# Fitting a minibinder to a hemerythrin-like domain

The chemical problem at this site is a mixed surface. Leucine, valine and isoleucine side chains lie on helices among acidic and basic residues, and a binder has to cover the greasy parts without burying an unpaired charge or crowding the helices. The target is a hemerythrin-like domain-containing protein from Gammaproteobacteria, possibly just one domain of it. All structures and binding effects here come from computation rather than measurement.

Target sequence: MIPLDTLKQQHQEIDELINVLSLLIPDEKARKSHIVEGLLKDLAKKVGDHLALEDDTLYKELLVHPDPELQRTARNFLSGSHELRRLFTDYVQHACKPNSKSKECEAFVKESQDLFEMLEKRIKFEESKFYPLAEKA

Starting minibinder, 65 residues: MDRRREILAEIEGIQKLIKGLEEMEEKNPSEAVRRALRELREDLVEAVYELNGGDGSVEFLFFLF

Structure prediction before any mutation:
């Protein structure tokens, strides 16, 4: 059984963190703060746990599903999952720090916006398209 | 005086963020918002305390209300 309710709850928690971070990161002092540092750590953990749960439950079943459309969709999402992990790892390594120069922290704002948009698009697609397909399987 | 202006600008910035988070909590309550509010409110108190030269007098308390 694929734990779709749990996966959707994780999406909601990720969305909540993204919304708070999207408000704070544009502010120069807040983006360097312990508040943002802690929220980013929480986001990284929640995204990692979410992707691991999808790997352990969702993709294992769908990659061998007799419907070739579901198999192809699962392969595409698994490939995207690997790329998202890499992007998130790089993002956390380059996060703005209290002693970072202002120009480096401005790049962090753009990087954050791009990553959060990607996460939101993936979440939206998973809930509107991918999870319904998996549920019918 | 430059230091005082910096602290006042910090207070104004914190107040804007608190207002934005309070609006966010009103629409969709969440633990992430409540945690950020708690920490920002603590930062606000500390900034006002520093503005008053580290004095926790009655004047400091009125600044928070």
């Amino acid at each position: 059984m694929i734990p779709l309710d749990t996966l959707k709850q994780q999406h909601q928690e990720i969305d909540e963190l993204i919304n708070v971070l999207s408000l704070l990161i544009p502010d120069e002092k807040a983006r360097k703060s312990h508040i943002v540092e802690g929220l980013l750590k929480d986001l990284a953990k929640k995204v990692g746990d979410h992707l691991a749960l999808e790997d352990d439950t969702l993709y294992k079943e769908l990659l061998v599903h007799p419907d070739p459309e579901l198999q192809r969709t699962a392969r595409n999402f698994l490939s995207g999952s690997h790329e998202l992990r890499r992007l998130f790892t790089d993002y956390v390594q380059h996060a703005c720090k209290p002693n970072s120069k202002s120009k480096e922290c401005e790049a962090f704002v753009k990087e954050s916006q791009d990553l959060f948009e990607m996460l939101e698009k993936r979440i939206k697609f998973e809930e509107s398209k991918f999870y319904p397909l998996a549920e019918k399987a | 005086m430059d230091r005082r202006r910096e602290i006042l600008a910090e207070i104004e910035g914190i107040q804007k963020l608190i207002k934005g988070l309070e609006e966010m909590e009103e629409k969709n309550p969440s633990e992430a918002v409540r945690r950020a509010l708690r920490e920002l409110r603590e930062d606000l108190v500390e900034a006002v305390y520093e503005l008053n030269g580290g004095d926790g007098s009655v004047e400091f308390l009125f600044f928070l209300f």

At the start, the binder's first helix lays Leu17, Leu21 and Met24 across the target's Asn19, Val20, Leu23, Leu24 and Asp27. Binder Ser30, in a loop, meets target Glu16. The binder's second helix reaches target Glu16, Leu17, Val20 and Ile35, and its Arg35 forms a salt bridge with target Asp42. Each step makes two swaps in the binder and is compared with the working design, the best one so far.

## 1. Arg35Met and Ala36Gln

Think of Arg35Met with Ala36Gln as a large predicted downgrade to binding. The variant cannot be placed reliably on the target. Both swaps are in the second helix. Methionine has no charge to pair with target Asp42, and glutamine puts a longer, polar chain where Ala36 just grazes target Val20, Leu24 and Ile35. Either could be responsible, and neither is kept.

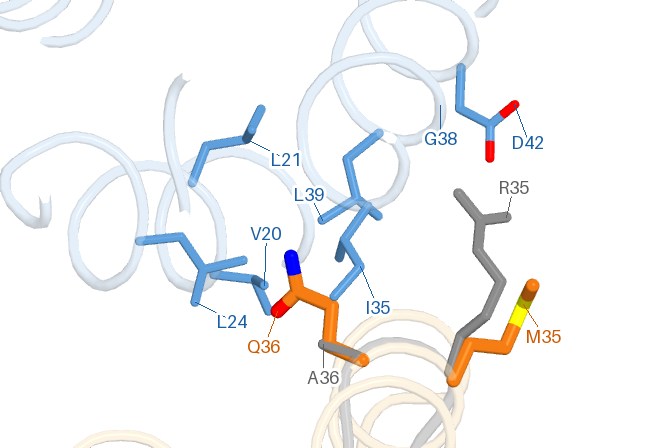
Arg35Met and Ala36Gln laid onto the earlier design's pose near target Val20, Leu24, Ile35 and Asp42, with old side chains gray, new ones orange and target residues blue. These views use one predicted model apiece and draw its polar contacts as dashes; only those that persist from model to model count as bonds in the text.

## 2. Leu40Ile and Val48Ala

In simulations of the complex, the Leu40Ile and Val48Ala variant is predicted to bind less favorably than the working design. Its position on the target is uncertain. Leu40, in the second helix, rests against target Ile35, and isoleucine branches closer to the backbone, which may spoil that fit. Val48 has no lasting target contact, though shrinking it could affect the binder's own fold. Both swaps are dropped.

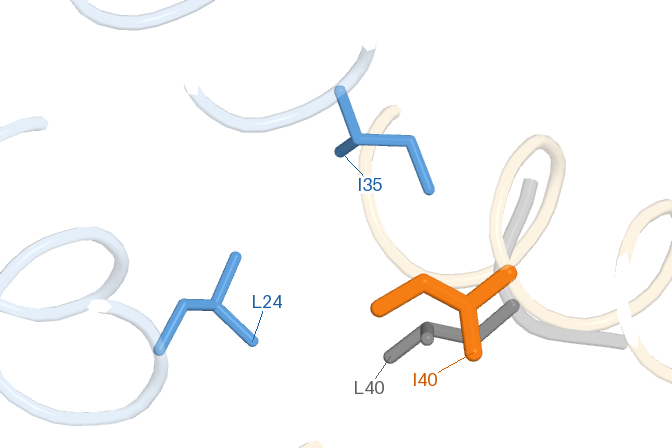
Leu40Ile beside target Leu24 and Ile35.

## 3. Leu17Ser and Glu39Gln

Predicted binding after Leu17Ser and Glu39Gln: sharply reduced. No dependable bound arrangement emerges. Binder Leu17 covers target Leu24 and Asp27 from the first helix, and a small, polar serine would leave much of that surface bare. Glu39Gln removes a charge beside target Ile35 with little change in shape. The lost leucine is the more obvious suspect, but it is not tested alone. The working design stands.

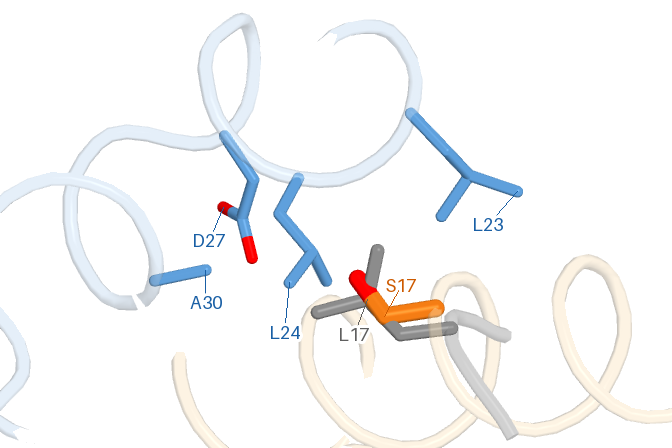
Leu17Ser near target Leu23, Leu24, Asp27 and Ala30.

## 4. Arg35Gln and Ala36Val

The Arg35Gln and Ala36Val variant is expected to bind the target less strongly than the working design. Binder Gln35 loses the salt bridge and finds no regular partner. Val36 now presses against target Ile35 and Leu39, and binder Glu10 reaches target Lys29. However, binder Ala32 loses target Leu17, and binder Val33 loses target Val20. The extra bulk at 36 may shift the helix, trading old contacts for new ones. The pair is discarded.

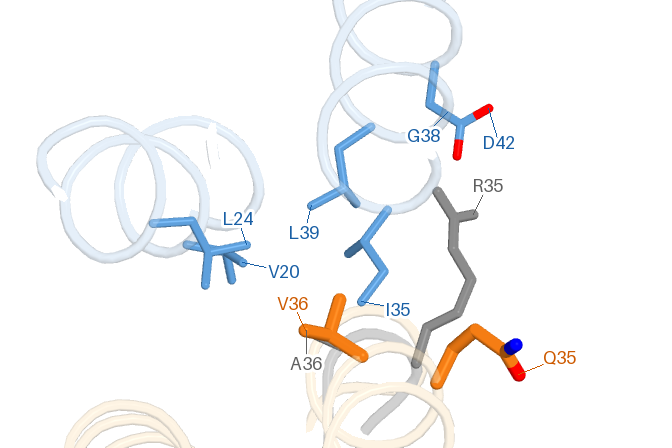
Ala36Val and Arg35Gln with target Val20, Leu24, Ile35, Leu39 and Asp42.

## 5. Gly20Pro and Val33Thr

Think of Gly20Pro with Val33Thr as a predicted upgrade to binding. Binder Gly20, in the first helix, only brushes target Leu23, whereas the proline ring sits against it. Thr33 keeps valine's branched shape but touches target Val20 more lightly, and binder Arg35 adds a contact with target Gly38. Proline often disturbs a helix, yet the nonpolar surface it supplies is a plausible source of the gain. Both swaps enter the working design.

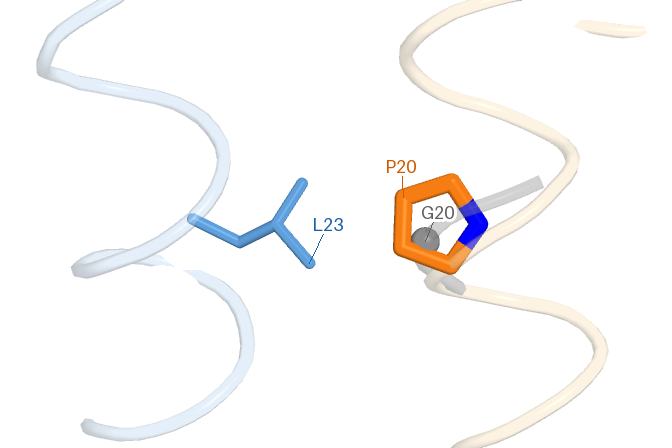
Gly20Pro next to target Leu23.

## 6. Arg35Lys and Asp43Leu

In simulations, the Arg35Lys and Asp43Leu variant is computed to bind about as favorably as the working design. Lysine preserves the salt bridge to target Asp42 but gives up the contact with target Gly38. Farther along the second helix, Leu43 settles against target Ile35, which the aspartate hardly reaches. A small loss and a small gain may cancel. Alongside steps 1 and 4, this suggests that positive charge is what counts at binder position 35. Neither swap is adopted.

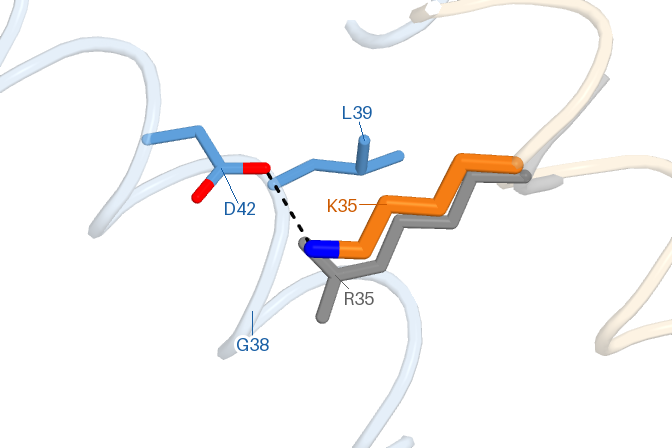
Arg35Lys with target Gly38, Leu39 and Asp42.

## 7. Pro29Val and Thr33Ser

Modelled binding after Pro29Val and Thr33Ser: reduced. Val29 loses the proline's faint touch on target Glu16, while Ser33 skims target Val20 as threonine does. Binder Asn28 even gains a hydrogen bond to target Glu16, and binder Ala32 gains contact with target Val20. The contacts therefore do not explain the decline, though removing proline might loosen the binder's loop. Pro29 and Thr33 stay.

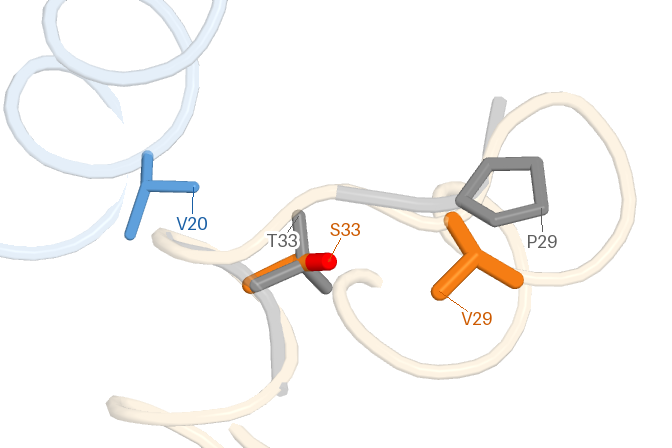
Thr33Ser and Pro29Val, shown with target Val20.

## 8. Ile14Phe and Ala32Pro

The Ile14Phe and Ala32Pro variant is predicted to bind more strongly than the working design. Binder Pro32 contacts both Glu16 and Leu17 of the target, where alanine at this stage reaches only Leu17. It sits near the start of the second helix, where proline is usually well tolerated and can stiffen the backbone. In the first helix, neither Ile14 nor Phe14 holds a target contact, and binder Arg35 slips away from target Gly38. The visible gain is at proline, although the swaps are not separated. Both are carried forward.

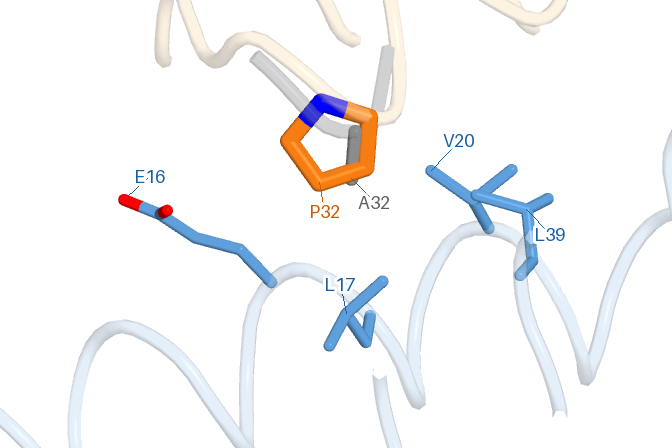
Ala32Pro among target Glu16, Leu17, Val20 and Leu39.

## 9. Thr33Arg and Ala36Pro

Think of Thr33Arg with Ala36Pro as a major downgrade to computed binding. The model finds no convincing placement. Arginine brings a long, charged chain to a spot facing target Val20. Proline at 36 lies deeper in the helix than Pro32, where it would remove a backbone hydrogen bond and crowd the approach to target Val20, Leu24 and Ile35. Either could disrupt the interface, and both are set aside.

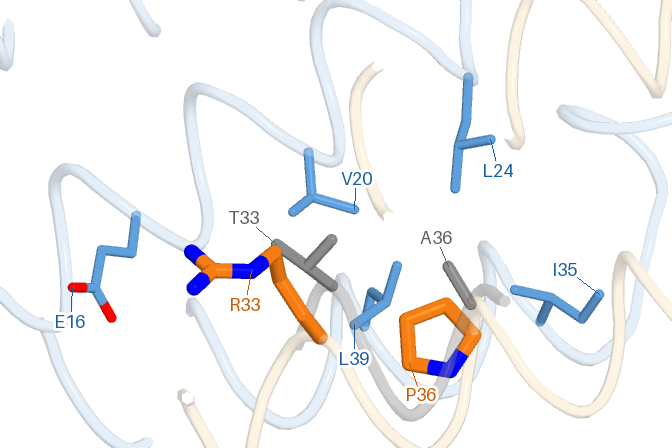
Ala36Pro and Thr33Arg near target Glu16, Val20, Leu24, Ile35 and Leu39.

## 10. Ser30Arg and Thr33Ile

In simulations, the Ser30Arg and Thr33Ile variant is predicted to bind far less favorably than the working design. Its docking is unresolved. Arginine might seem a natural partner for target Glu16, but binder Ser30 already lies against that residue and there may be no room for a long chain. Isoleucine likewise enlarges position 33 opposite target Val20. Crowding is a reasonable inference at either spot. The working design is unchanged.

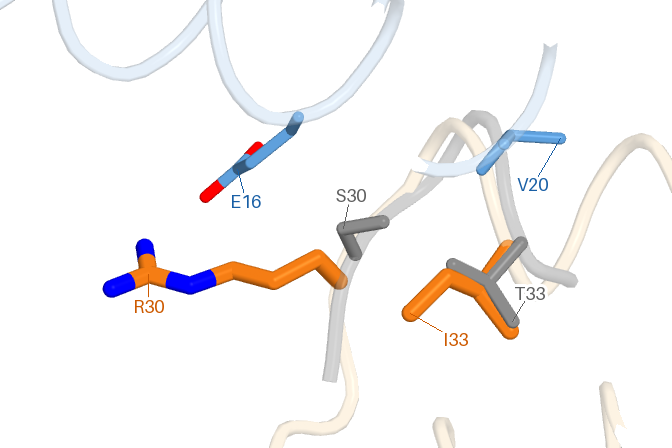
Ser30Arg and Thr33Ile facing target Glu16 and Val20.

## 11. Met24Ile and Ala36Leu

Computed binding after Met24Ile and Ala36Leu: greatly reduced. The variant has no trustworthy bound position. The flexible binder Met24 stretches from the first helix over target Asn19 and Val20, a reach that the shorter, branched isoleucine may not match. Leucine is another enlargement of binder Ala36, and its greasy character may not make up for its size. Neither swap is retained.

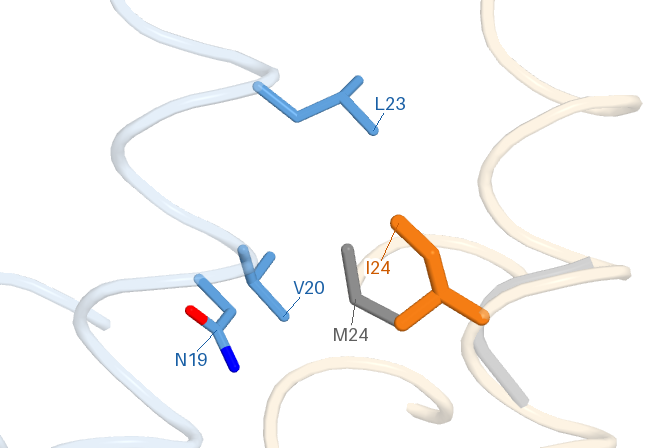
Met24Ile laid onto the earlier design's pose beside target Asn19, Val20 and Leu23.

## 12. Met24Phe and Leu40Lys

The Met24Phe and Leu40Lys variant is expected to bind much less strongly than the working design. Binder Phe24 keeps target Asn19 but exchanges target Val20 for Leu23. Binder Lys40 abandons target Ile35 and only grazes target Ala30. Although binder Arg35 picks up target Ile35, binder Pro32 loses target Glu16. A rigid ring and a new charge seem to fit this largely nonpolar patch poorly, so far as their effects can be judged together. Met24 and Leu40 remain.

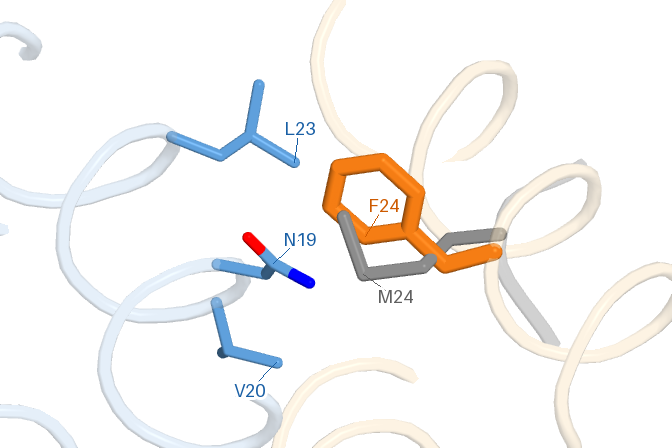
Met24Phe against target Asn19, Val20 and Leu23.

## 13. Glu10Asn and Leu17Met

Think of Glu10Asn with Leu17Met as a predicted downgrade to binding. In the working design, Glu10 on the first helix forms a salt bridge with target Lys29, and asparagine offers only a neutral hydrogen bond. Binder Met17 keeps target Leu24 but trades Asp27 for Ala30, while binder Met24 gains target Leu23. The lost charge pair or the altered fit at 17 could outweigh that addition. Both swaps are left behind.

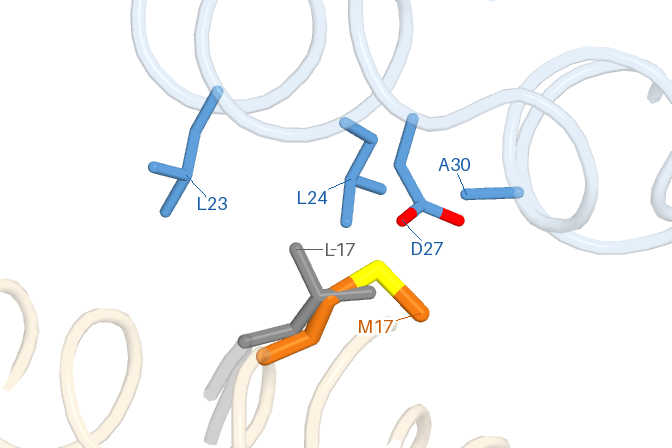
Leu17Met with target Leu23, Leu24, Asp27 and Ala30.

## 14. Gly13Ala and Glu39Leu

In simulations, the Gly13Ala and Glu39Leu variant is predicted to bind more favorably than the working design. Binder Ala13 reaches target Lys29, which glycine does not, and alanine also favors helix formation. Binder Leu39 contacts target Ile35 as glutamate does, but presents hydrocarbon to it without a charge. Binder Phe14 now engages target Lys29 and Ala30, and binder Met24 adds target Leu23. Together these changes suggest a closer, better matched interface. Both swaps join the working design.

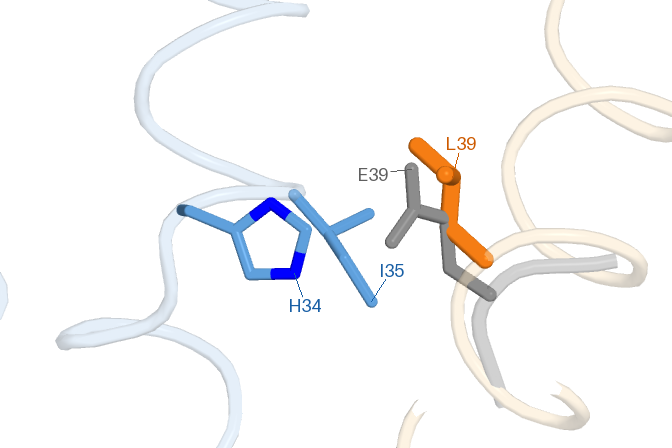
Glu39Leu beside target His34 and Ile35.

## 15. Glu6Met and Ser30Glu

Predicted binding after Glu6Met and Ser30Glu: steeply reduced. Position 6 in the first helix stays at the fringe of target Lys29 with either side chain. Binder Glu30 still contacts target Glu16, but now brings two negative charges together. Repulsion is a likely contributor, and since the variant with arginine here also fares badly, size may matter too. Neither swap is kept.

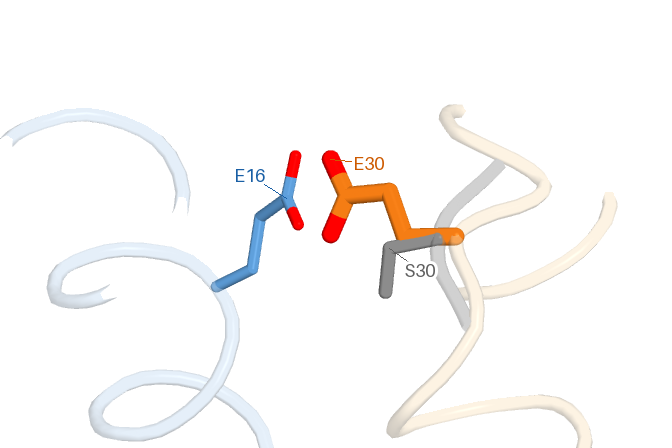
Ser30Glu next to target Glu16.

## 16. Phe14His and Phe65Val

The Phe14His and Phe65Val variant is computed to bind less strongly than the working design. Binder His14 loses the phenyl ring's contacts with target Lys29 and Ala30, perhaps because the smaller, more polar ring covers them less well. Position 65, at the binder's tail, has no lasting target contact before or after. This points toward position 14 without isolating it. Both swaps are dropped.

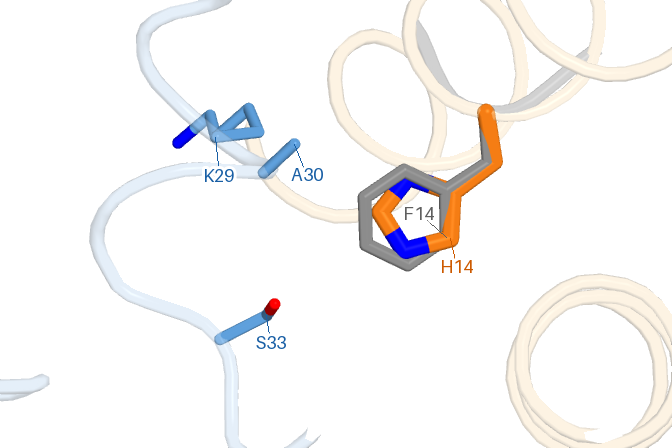
Phe14His near target Lys29, Ala30 and Ser33.

## The resulting design

The best design overall comes from step 14 and carries Gly13Ala, Ile14Phe, Gly20Pro, Ala32Pro, Val33Thr and Glu39Leu. It is predicted to bind far better than the start, and its interface is modelled with confidence.

Final sequence: MDRRREILAEIEAFQKLIKPLEEMEEKNPSEPTRRALRLLREDLVEAVYELNGGDGSVEFLFFLF

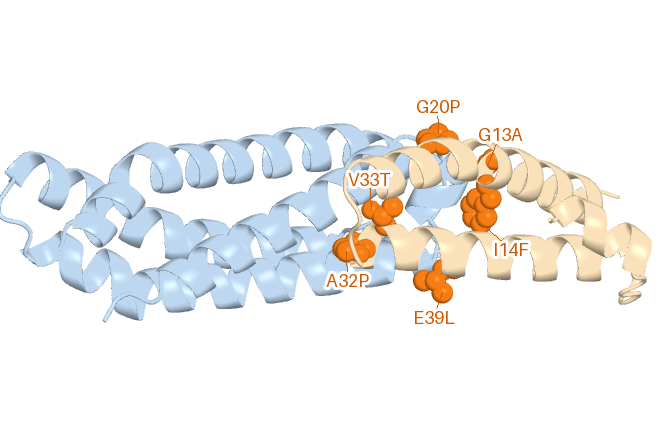
The whole final complex, with the target pale blue, the binder pale orange and side chains that differ from the start as orange spheres.

## What this target wants from a binder

The predictions favor close nonpolar coverage from both binder helices, with the caution that every swap is tested in a pair. On the first helix, Ala13 and Phe14 cover target Lys29, with the ring extending to target Ala30. Binder Leu17 covers target Leu24 and Asp27. Binder Pro20, Leu21 and the flexible Met24 gather around target Leu23, and the methionine also spans target Asn19 and Val20. On the second helix, Pro32 meets target Glu16 and Leu17, while Leu39 and Leu40 supply hydrocarbon to target Ile35.

Around this core, the predictions favor arginine or lysine at binder position 35 for target Asp42, and keeping binder Glu10 for target Lys29. Binder Asp43 hydrogen-bonds to target His34 in the final model, though a variant with leucine there holds level.

Where the surfaces come close, the favored binder side chains are compact: serine at 30, threonine at 33 and alanine at 36. The computed results argue against enlarging those positions, placing an acid beside target Glu16, removing the positive charge at binder position 35, or replacing binder Leu17 or Leu40 with polar residues.